# Mutating a nanobody against the regulator YhcF

The starting design was a nanobody modelled against a mostly helical surface of YhcF, a GntR-family DNA-binding transcriptional regulator from Actinomycetes. All structures and outcomes here come from computed predictions of the interface, not from measured affinities.

Target sequence: MFDGRDPIYLQIADQIRSDVVAGRLHEGDQVMSTTQYAQTYRINPATAAKAFTELVDDGVLYKQRGVGMFVAEGASERLRASRRATFVDERLVPVLREAHELGMQTDDLIAQIRKVFP

Starting nanobody, numbered sequentially rather than by an antibody scheme: EVQVVESGGGLVQPGGSLRLSCAASGFFASFSWYDIAWYRQAPGNQHERVAIIFSDGGTIYRDSVKGRFTISRDNAKNTGYLQMNSLKSEDTAVYYCATIPYSSSYWSSKFKYWGQGTQVTVSS

Predicted structure:
Amino acid sequence: MFDGRDPIYLQIADQIRSDVVAGRLHEGDQVMSTTQYAQTYRINPATAAKAFTELVDDGVLYKQRGVGMFVAEGASERLRASRRATFVDERLVPVLREAHELGMQTDDLIAQIRKVFP
Amino acid sequence: EVQVVESGGGLVQPGGSLRLSCAASGFFASFSWYDIAWYRQAPGNQHERVAIIFSDGGTIYRDSVKGRFTISRDNAKNTGYLQMNSLKSEDTAVYYCATIPYSSSYWSSKFKYWGQGTQVTVSS
Repeated sequence: MFDGRDPIYLQIADQIRSDVVAGRLHEGDQVMSTTQYAQTYRINPATAAKAFTELVDDGVLYKQRGVGMFVAEGASERLRASRRATFVDERLVPVLREAHELGMQTDDLIAQIRKVFP
Repeated sequence: EVQVVESGGGLVQPGGSLRLSCAASGFFASFSWYDIAWYRQAPGNQHERVAIIFSDGGTIYRDSVKGRFTISRDNAKNTGYLQMNSLKSEDTAVYYCATIPYSSSYWSSKFKYWGQGTQVTVSS
């Protein structure tokens, strides 16, 4: 059984993703260099570099040679789209299947949805 | 269940072209929210990402295929494509389509939904 503590580089990457989604980092914003990030948060520079490489590979950041790293165009909406898809697949559908197995009716569920989403 | 099916592989001479298709079905979420990636694996090698197209149409290519391969998507048909031109013997591999939603699992190059693969063989 896996007890799922994320590696440090993934926690770093997830924090940056959250900053982009929350609007604390905007498209086109320059982010800290890997060296600056490692110094500021007192972490291994290779770990920070791995996190930033992952964010570049996933289109969250891009590198501009000789200048630094920046939040990629469209990163916030791409991240939201990915999170919505994950939420539907991994949380919403299983909950709805359980509700069906408990005998809840479609109209009752819709009524509950309307109470939450005016 | 979500299914991904690759097609379009085959035997081709160096310099030739192939177009791979990735048909996806069974999604509960909108296909337009998913990223589509193509990976390949040659015998004895690890999987390597060839290209990815994001939900907004943005793309990233592996350096060795830039200018030769073009990834695209048709969200209305729940289908991704990889146009492969100027094929070389080193492009010989099984090609896999993968769809995302991935969050923190990107670090392992894992995609949640994978196809069975389609063989591409480039030989003279």

CDR1 lay along one target helix, with Trp33 against the target's Ala81, Arg84 and Ala85, Ala29 against Ala85 and Val88, and Phe28 against Val93. On the same helix, the binder's Tyr34 and Pro101 met Ala85, its Tyr34 and Tyr113 hydrogen-bonded to Asp89, and its Tyr102 backbone bonded to Ser82. In CDR2, Phe54 covered the target's Asp58, Gly59 and Arg78, while Asp56 formed a salt bridge with that arginine. Framework Arg49 hydrogen-bonded to the backbone of target Asp57.

Each design was built on the best so far, called the reference, and compared with it.

1. Y106W/Y113R was predicted to be strongly deleterious. In CDR3, Tyr106 had no stable contact, while Tyr113 bonded to target Asp89. Arginine can pair with aspartate in principle, but this variant had no reliable pose, and neither mutation could be blamed individually.

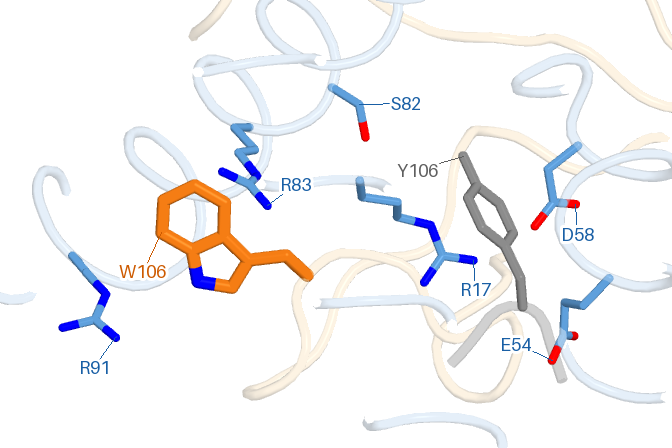
Y106W overlaid on the reference pose near target Arg17, Glu54 and Arg83, with the old side chain gray, the new one orange and target residues blue. Only one of the repeated predictions is pictured each time, with dashes for its possible hydrogen bonds; only those that persist from model to model count as bonds in the text.

2. The calculation strongly disfavored W33Y/K112R. Trp33 had rested on target Ala81, Arg84 and Ala85, whereas CDR3 Lys112 had no lasting partner. Tyrosine's smaller ring may have covered the helix less well, though the variant could not be placed with confidence.

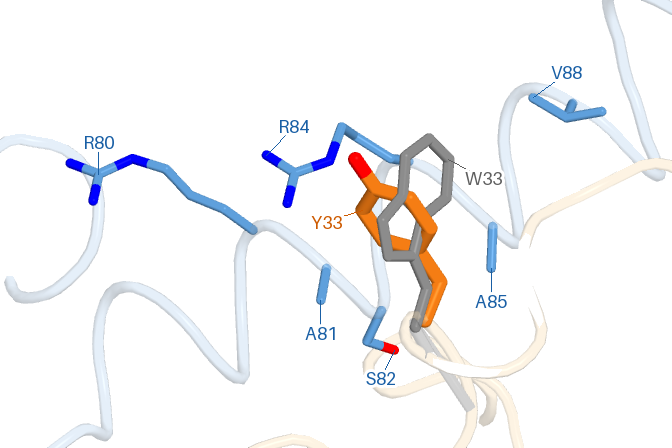
W33Y overlaid on the reference pose beside target Ala81, Arg84 and Ala85.

3. W33Q/D56T was predicted to impair binding severely. It removed both the CDR1 indole ring and the CDR2 charge that paired with target Arg78. Either loss could explain why no dependable pose emerged.

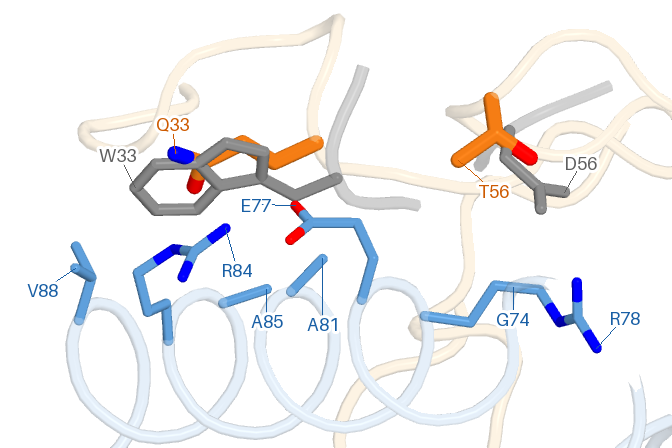
W33Q/D56T with target Arg78, Ala81, Arg84 and Ala85.

4. I60V/W107Q was disfavored by the calculation. CDR2 Ile60 had only grazed target Val56, Asp57 and Gly59, and CDR3 Trp107 had no consistent contact. Such sparse contacts did not explain the decline, and the new pose was uncertain.

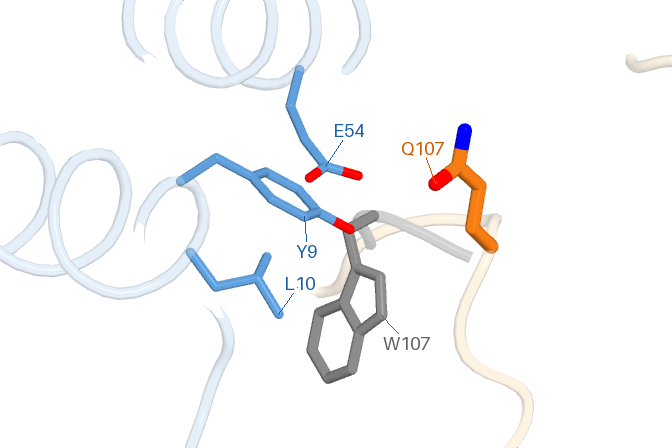
W107Q overlaid on the reference pose near target Tyr9, Leu10 and Glu54.

5. S55F was predicted to be highly deleterious. The small CDR2 serine had brushed target Arg78 and Ala81. There may have been no room for a phenyl ring, although no trustworthy pose was available to confirm this.

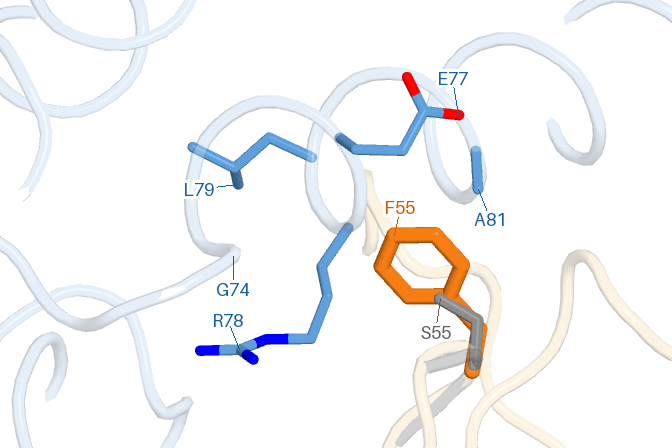
S55F overlaid on the reference pose by target Glu77, Arg78 and Ala81.

6. F28T/W33Y was heavily disfavored by the calculation. Both mutations shrank CDR1 aromatics, one lying on target Val93 and the other around target Ala85. The pose became uncertain, plausibly through lost nonpolar coverage of the helix.

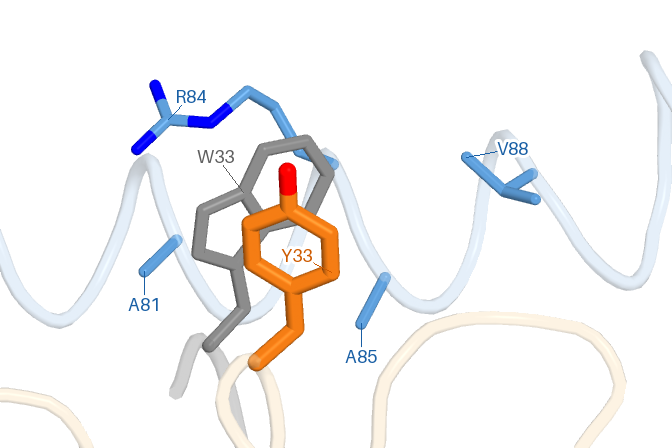
W33Y with target Ala81, Arg84, Ala85 and Val88.

7. I60F was predicted to impair binding greatly. Isoleucine had sat lightly against target Val56, Asp57 and Gly59, and the variant found no convincing placement. A rigid, bulky ring probably suited this polar, backbone-lined edge poorly.

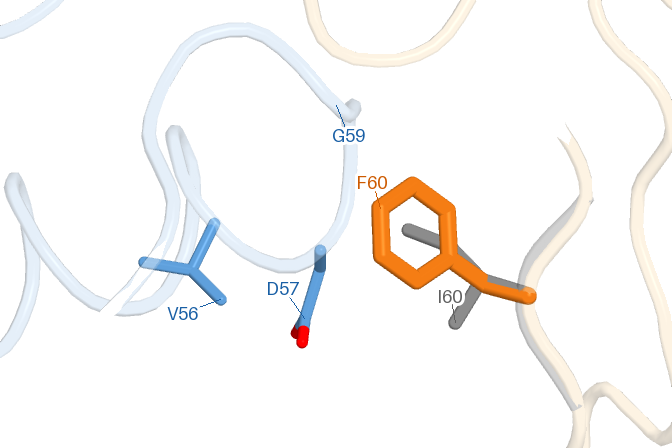
I60F overlaid on the reference pose beside target Val56, Asp57 and Gly59.

8. For F28N/D56E, the prediction was strongly deleterious. Asparagine put a polar group where the binder's Phe28 had met target Val93, while glutamate kept the charge facing target Arg78 but lengthened its reach. With both changed and no reliable pose, their effects could not be separated.

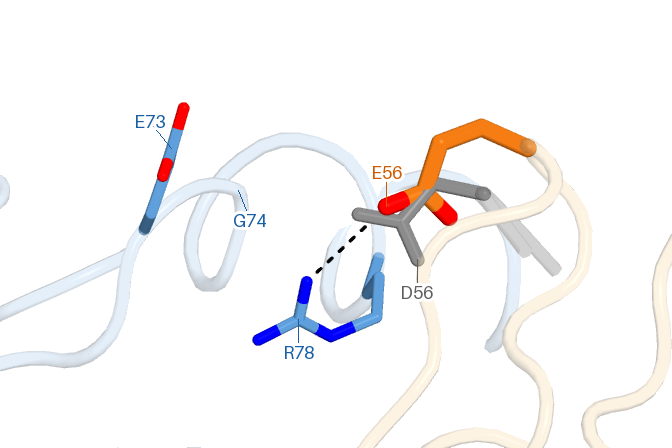
D56E with target Glu73, Gly74 and Arg78.

9. The calculation sharply disfavored W33I. Replacing the ring on target Ala81, Arg84 and Ala85 was by itself enough to leave the pose unresolved. Isoleucine is also hydrophobic, so tryptophan's breadth and shape seemed to matter.

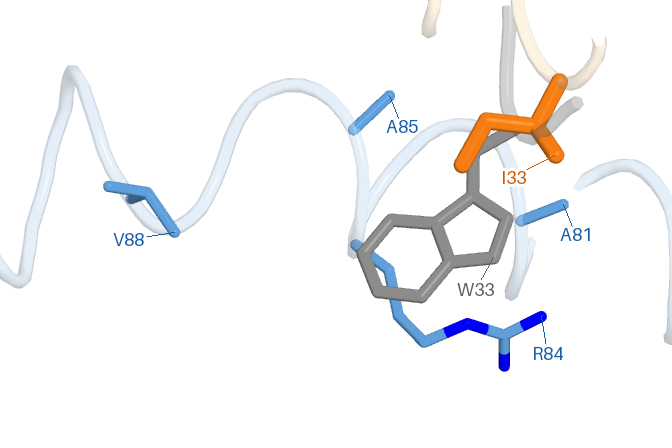
W33I with target Ala81, Arg84, Ala85 and Val88.

10. D56P was predicted to be severely deleterious. Proline cannot form aspartate's salt bridge to target Arg78, and it also constrains the CDR2 backbone. Either effect might have cost the binder its well-defined pose.

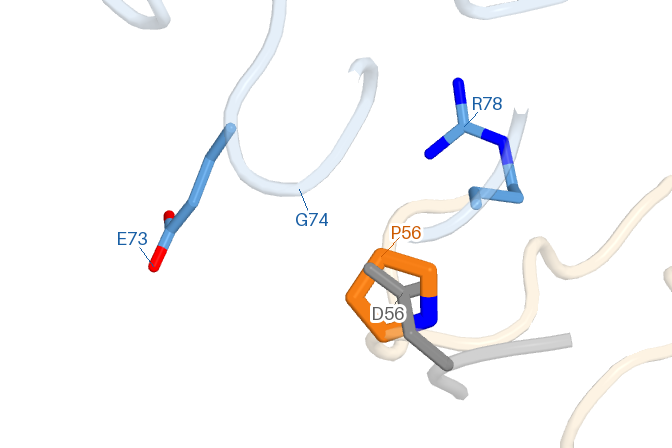
D56P with target Glu73, Gly74 and Arg78.

11. F54R/S104K was strongly disfavored by the calculation. Phe54 had covered target Asp58, Gly59 and Arg78, while CDR3 Ser104 skimmed target Asp6, Leu10, Asp14 and Arg17. Lost aromatic packing or new positive charge near those arginines may have hurt, but the pose was too uncertain to tell.

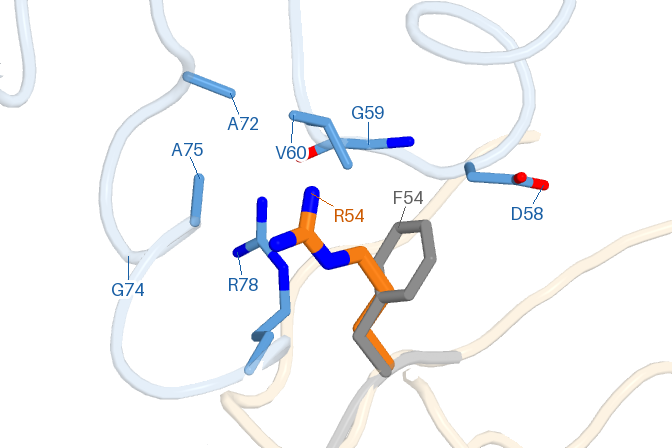
F54R overlaid on the reference pose near target Asp58, Gly59 and Arg78.

12. D35N/I60Q was predicted to improve binding greatly and became the reference. Gln60 hydrogen-bonded to the backbone of target Val56, which the side chains of isoleucine, valine and phenylalanine cannot do. CDR1 Asn35 lightly touched target Ser82, where aspartate had made no stable contact. Elsewhere, the binder's Pro101 gained packing on target Ser82 and its Ser103 bonded to target Asp57 and Asp58, while its Tyr113 lost the bond to target Asp89. The glutamine bond was a plausible cause, but removing a negative charge at position 35 could also have helped.

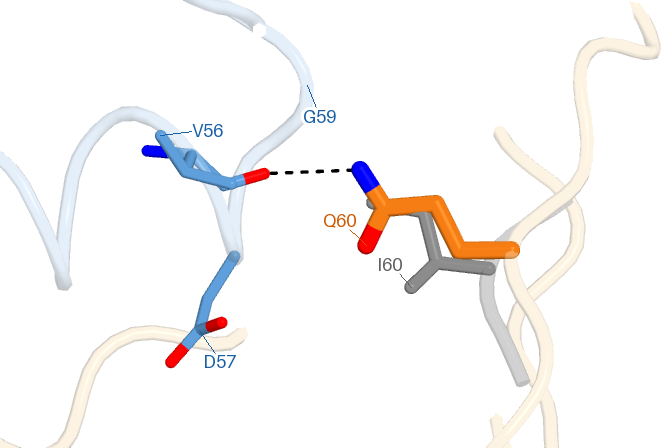
I60Q with target Val56, Asp57 and Gly59.

13. Y106N was predicted to be neutral and was not kept. In the new reference, Tyr106 leaned on target Leu10. Asparagine made no lasting contact, and the binder's Ser103 lost hydrogen bonds to target Asp57 and Asp58, suggesting that these CDR3 interactions contributed little.

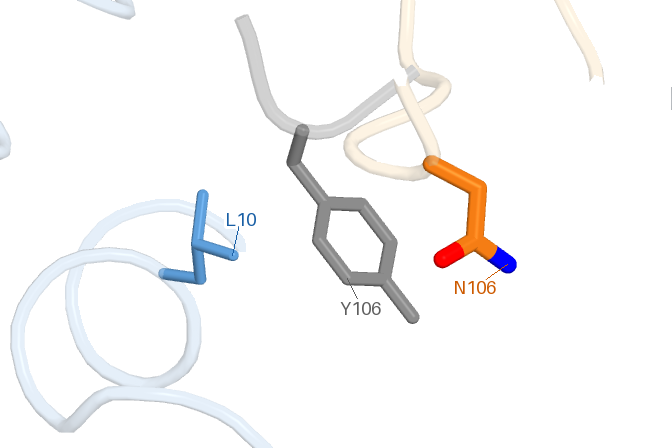
Y106N with target Leu10.

14. W33F was predicted to impair binding severely. Phenylalanine kept an aromatic ring for the patch around target Ala81 and Ala85, yet gave no reliable pose. As with the other replacements here, the likely shortcoming was the missing broad indole surface.

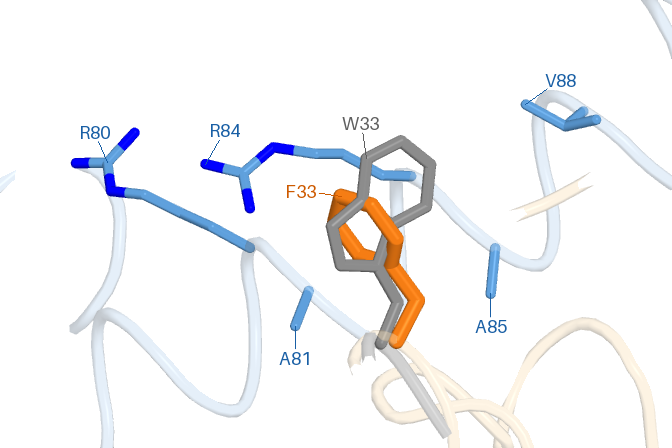
W33F overlaid on the reference pose beside target Ala81, Arg84 and Ala85.

15. The calculation favored P101A, which joined D35N/I60Q in the reference. Alanine still rested on target Ser82, though without proline's backbone hydrogen bond to it. The pose shifted: in CDR3, Tyr102 gained a hydrogen bond to target Asp58 and Phe111 settled on target Thr86, while Ser103 lost its bonds to target Asp57 and Asp58. Removing the proline ring may have freed the loop to fit better.

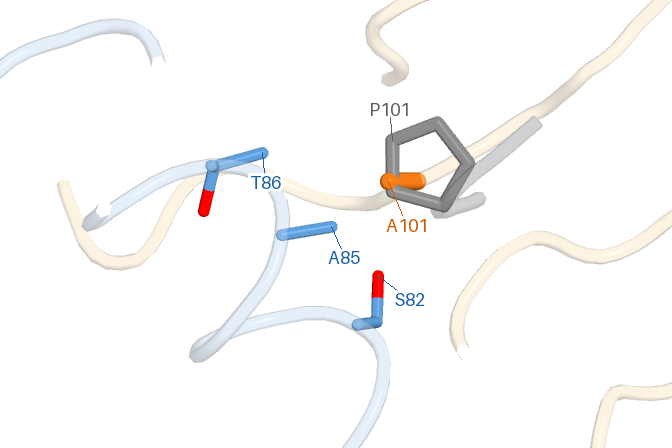
P101A with target Ser82, Ala85 and Thr86.

16. F111Y came out neutral in the calculation, leaving the reference unchanged. Phe111 had lain against target Thr86 and Asp89, whereas tyrosine met Thr86 and Glu90 and hydrogen-bonded to the latter. The binder's Phe28, Tyr102 and Trp107 also gained contacts with target Asp89, Arg17 and Ser18, respectively. The new hydrogen bonds may merely have replaced bonds to water.

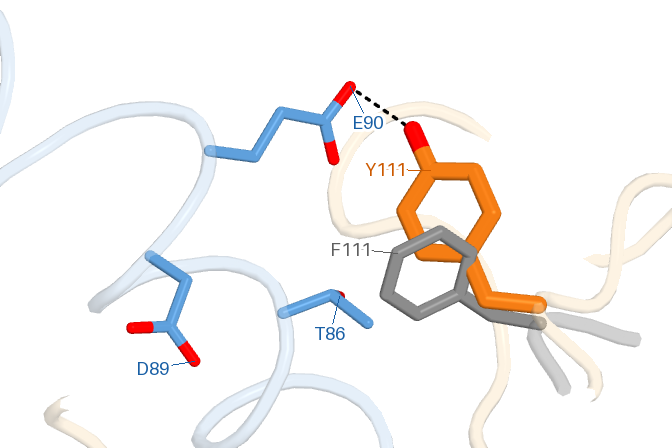
F111Y with target Thr86, Asp89 and Glu90.

17. F54N was predicted to be strongly deleterious. Asparagine still touched target Arg78 but lost the ring's packing on Asp58 and Gly59. A new backbone bond from binder Phe28 to target Asp89 did not compensate, suggesting that the ring mattered because it bridged two target segments.

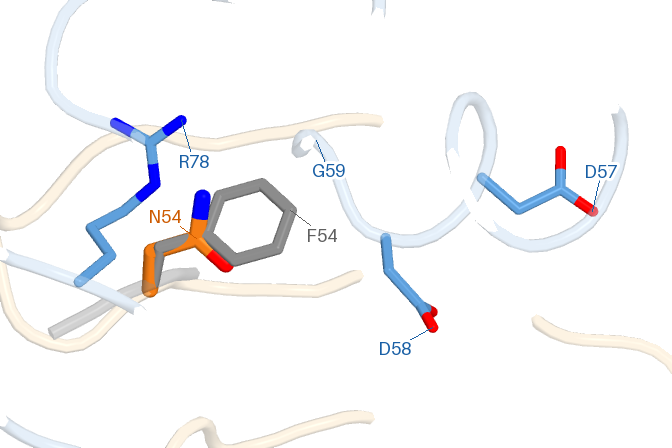
F54N with target Asp57, Asp58, Gly59 and Arg78.

18. W107H was predicted to leave binding about the same and was not carried forward. Histidine hydrogen-bonded to target Asp6, which tryptophan had only grazed, and binder Ser108 gained a bond to target Asp14. These polar contacts were perhaps too peripheral to matter.

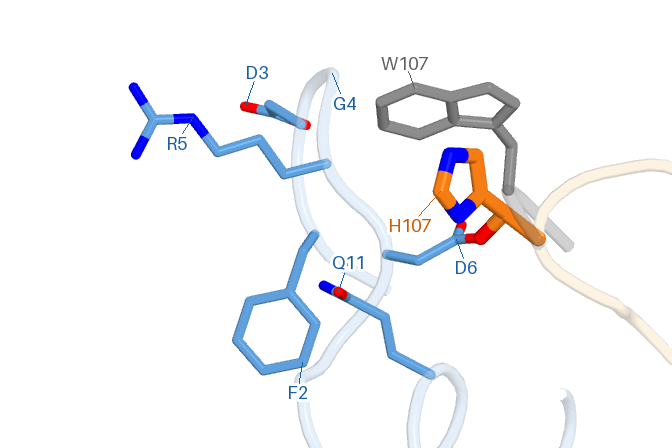
W107H with target Arg5, Asp6 and Gln11.

The best design overall was design 15, carrying D35N/I60Q/P101A. The calculation strongly favored it over the start, although its predicted interface was only moderately confident.

Final sequence: EVQVVESGGGLVQPGGSLRLSCAASGFFASFSWYNIAWYRQAPGNQHERVAIIFSDGGTQYRDSVKGRFTISRDNAKNTGYLQMNSLKSEDTAVYYCATIAYSSSYWSSKFKYWGQGTQVTVSS

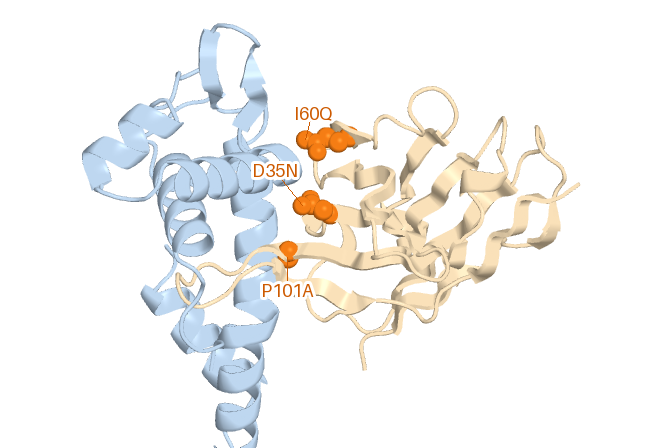
The final complex, with the target pale blue, the binder pale orange and the D35N/I60Q/P101A side chains as orange spheres.

For this target, the predictions favored a binder with two aromatic anchors: tryptophan at 33 across the target's Ala81, Arg84 and Ala85, and phenylalanine at 54 spanning its Asp58, Gly59 and Arg78. They also supported keeping binder Asp56 opposite target Arg78 and binder Phe28 on target Val93, though less cleanly, since every test there involved proline or a second mutation.

Around those anchors, the calculation preferred the neutral amides Asn35 and Gln60, tested only as a pair, and a small alanine at 101. In the resulting pose, binder Tyr34 and Arg49 kept their hydrogen bonds, while CDR3 set Tyr102 against target Asp58 and Ser82, Phe111 on target Thr86 and Asp89, and Lys110 in salt bridges with target Glu54 and Asp58. The predictions argued against shrinking either anchor, placing proline at 56 or adding a phenyl ring at 55 or 60, and they gave no clear reward for extra hydrogen bonds from binder positions 107 and 111.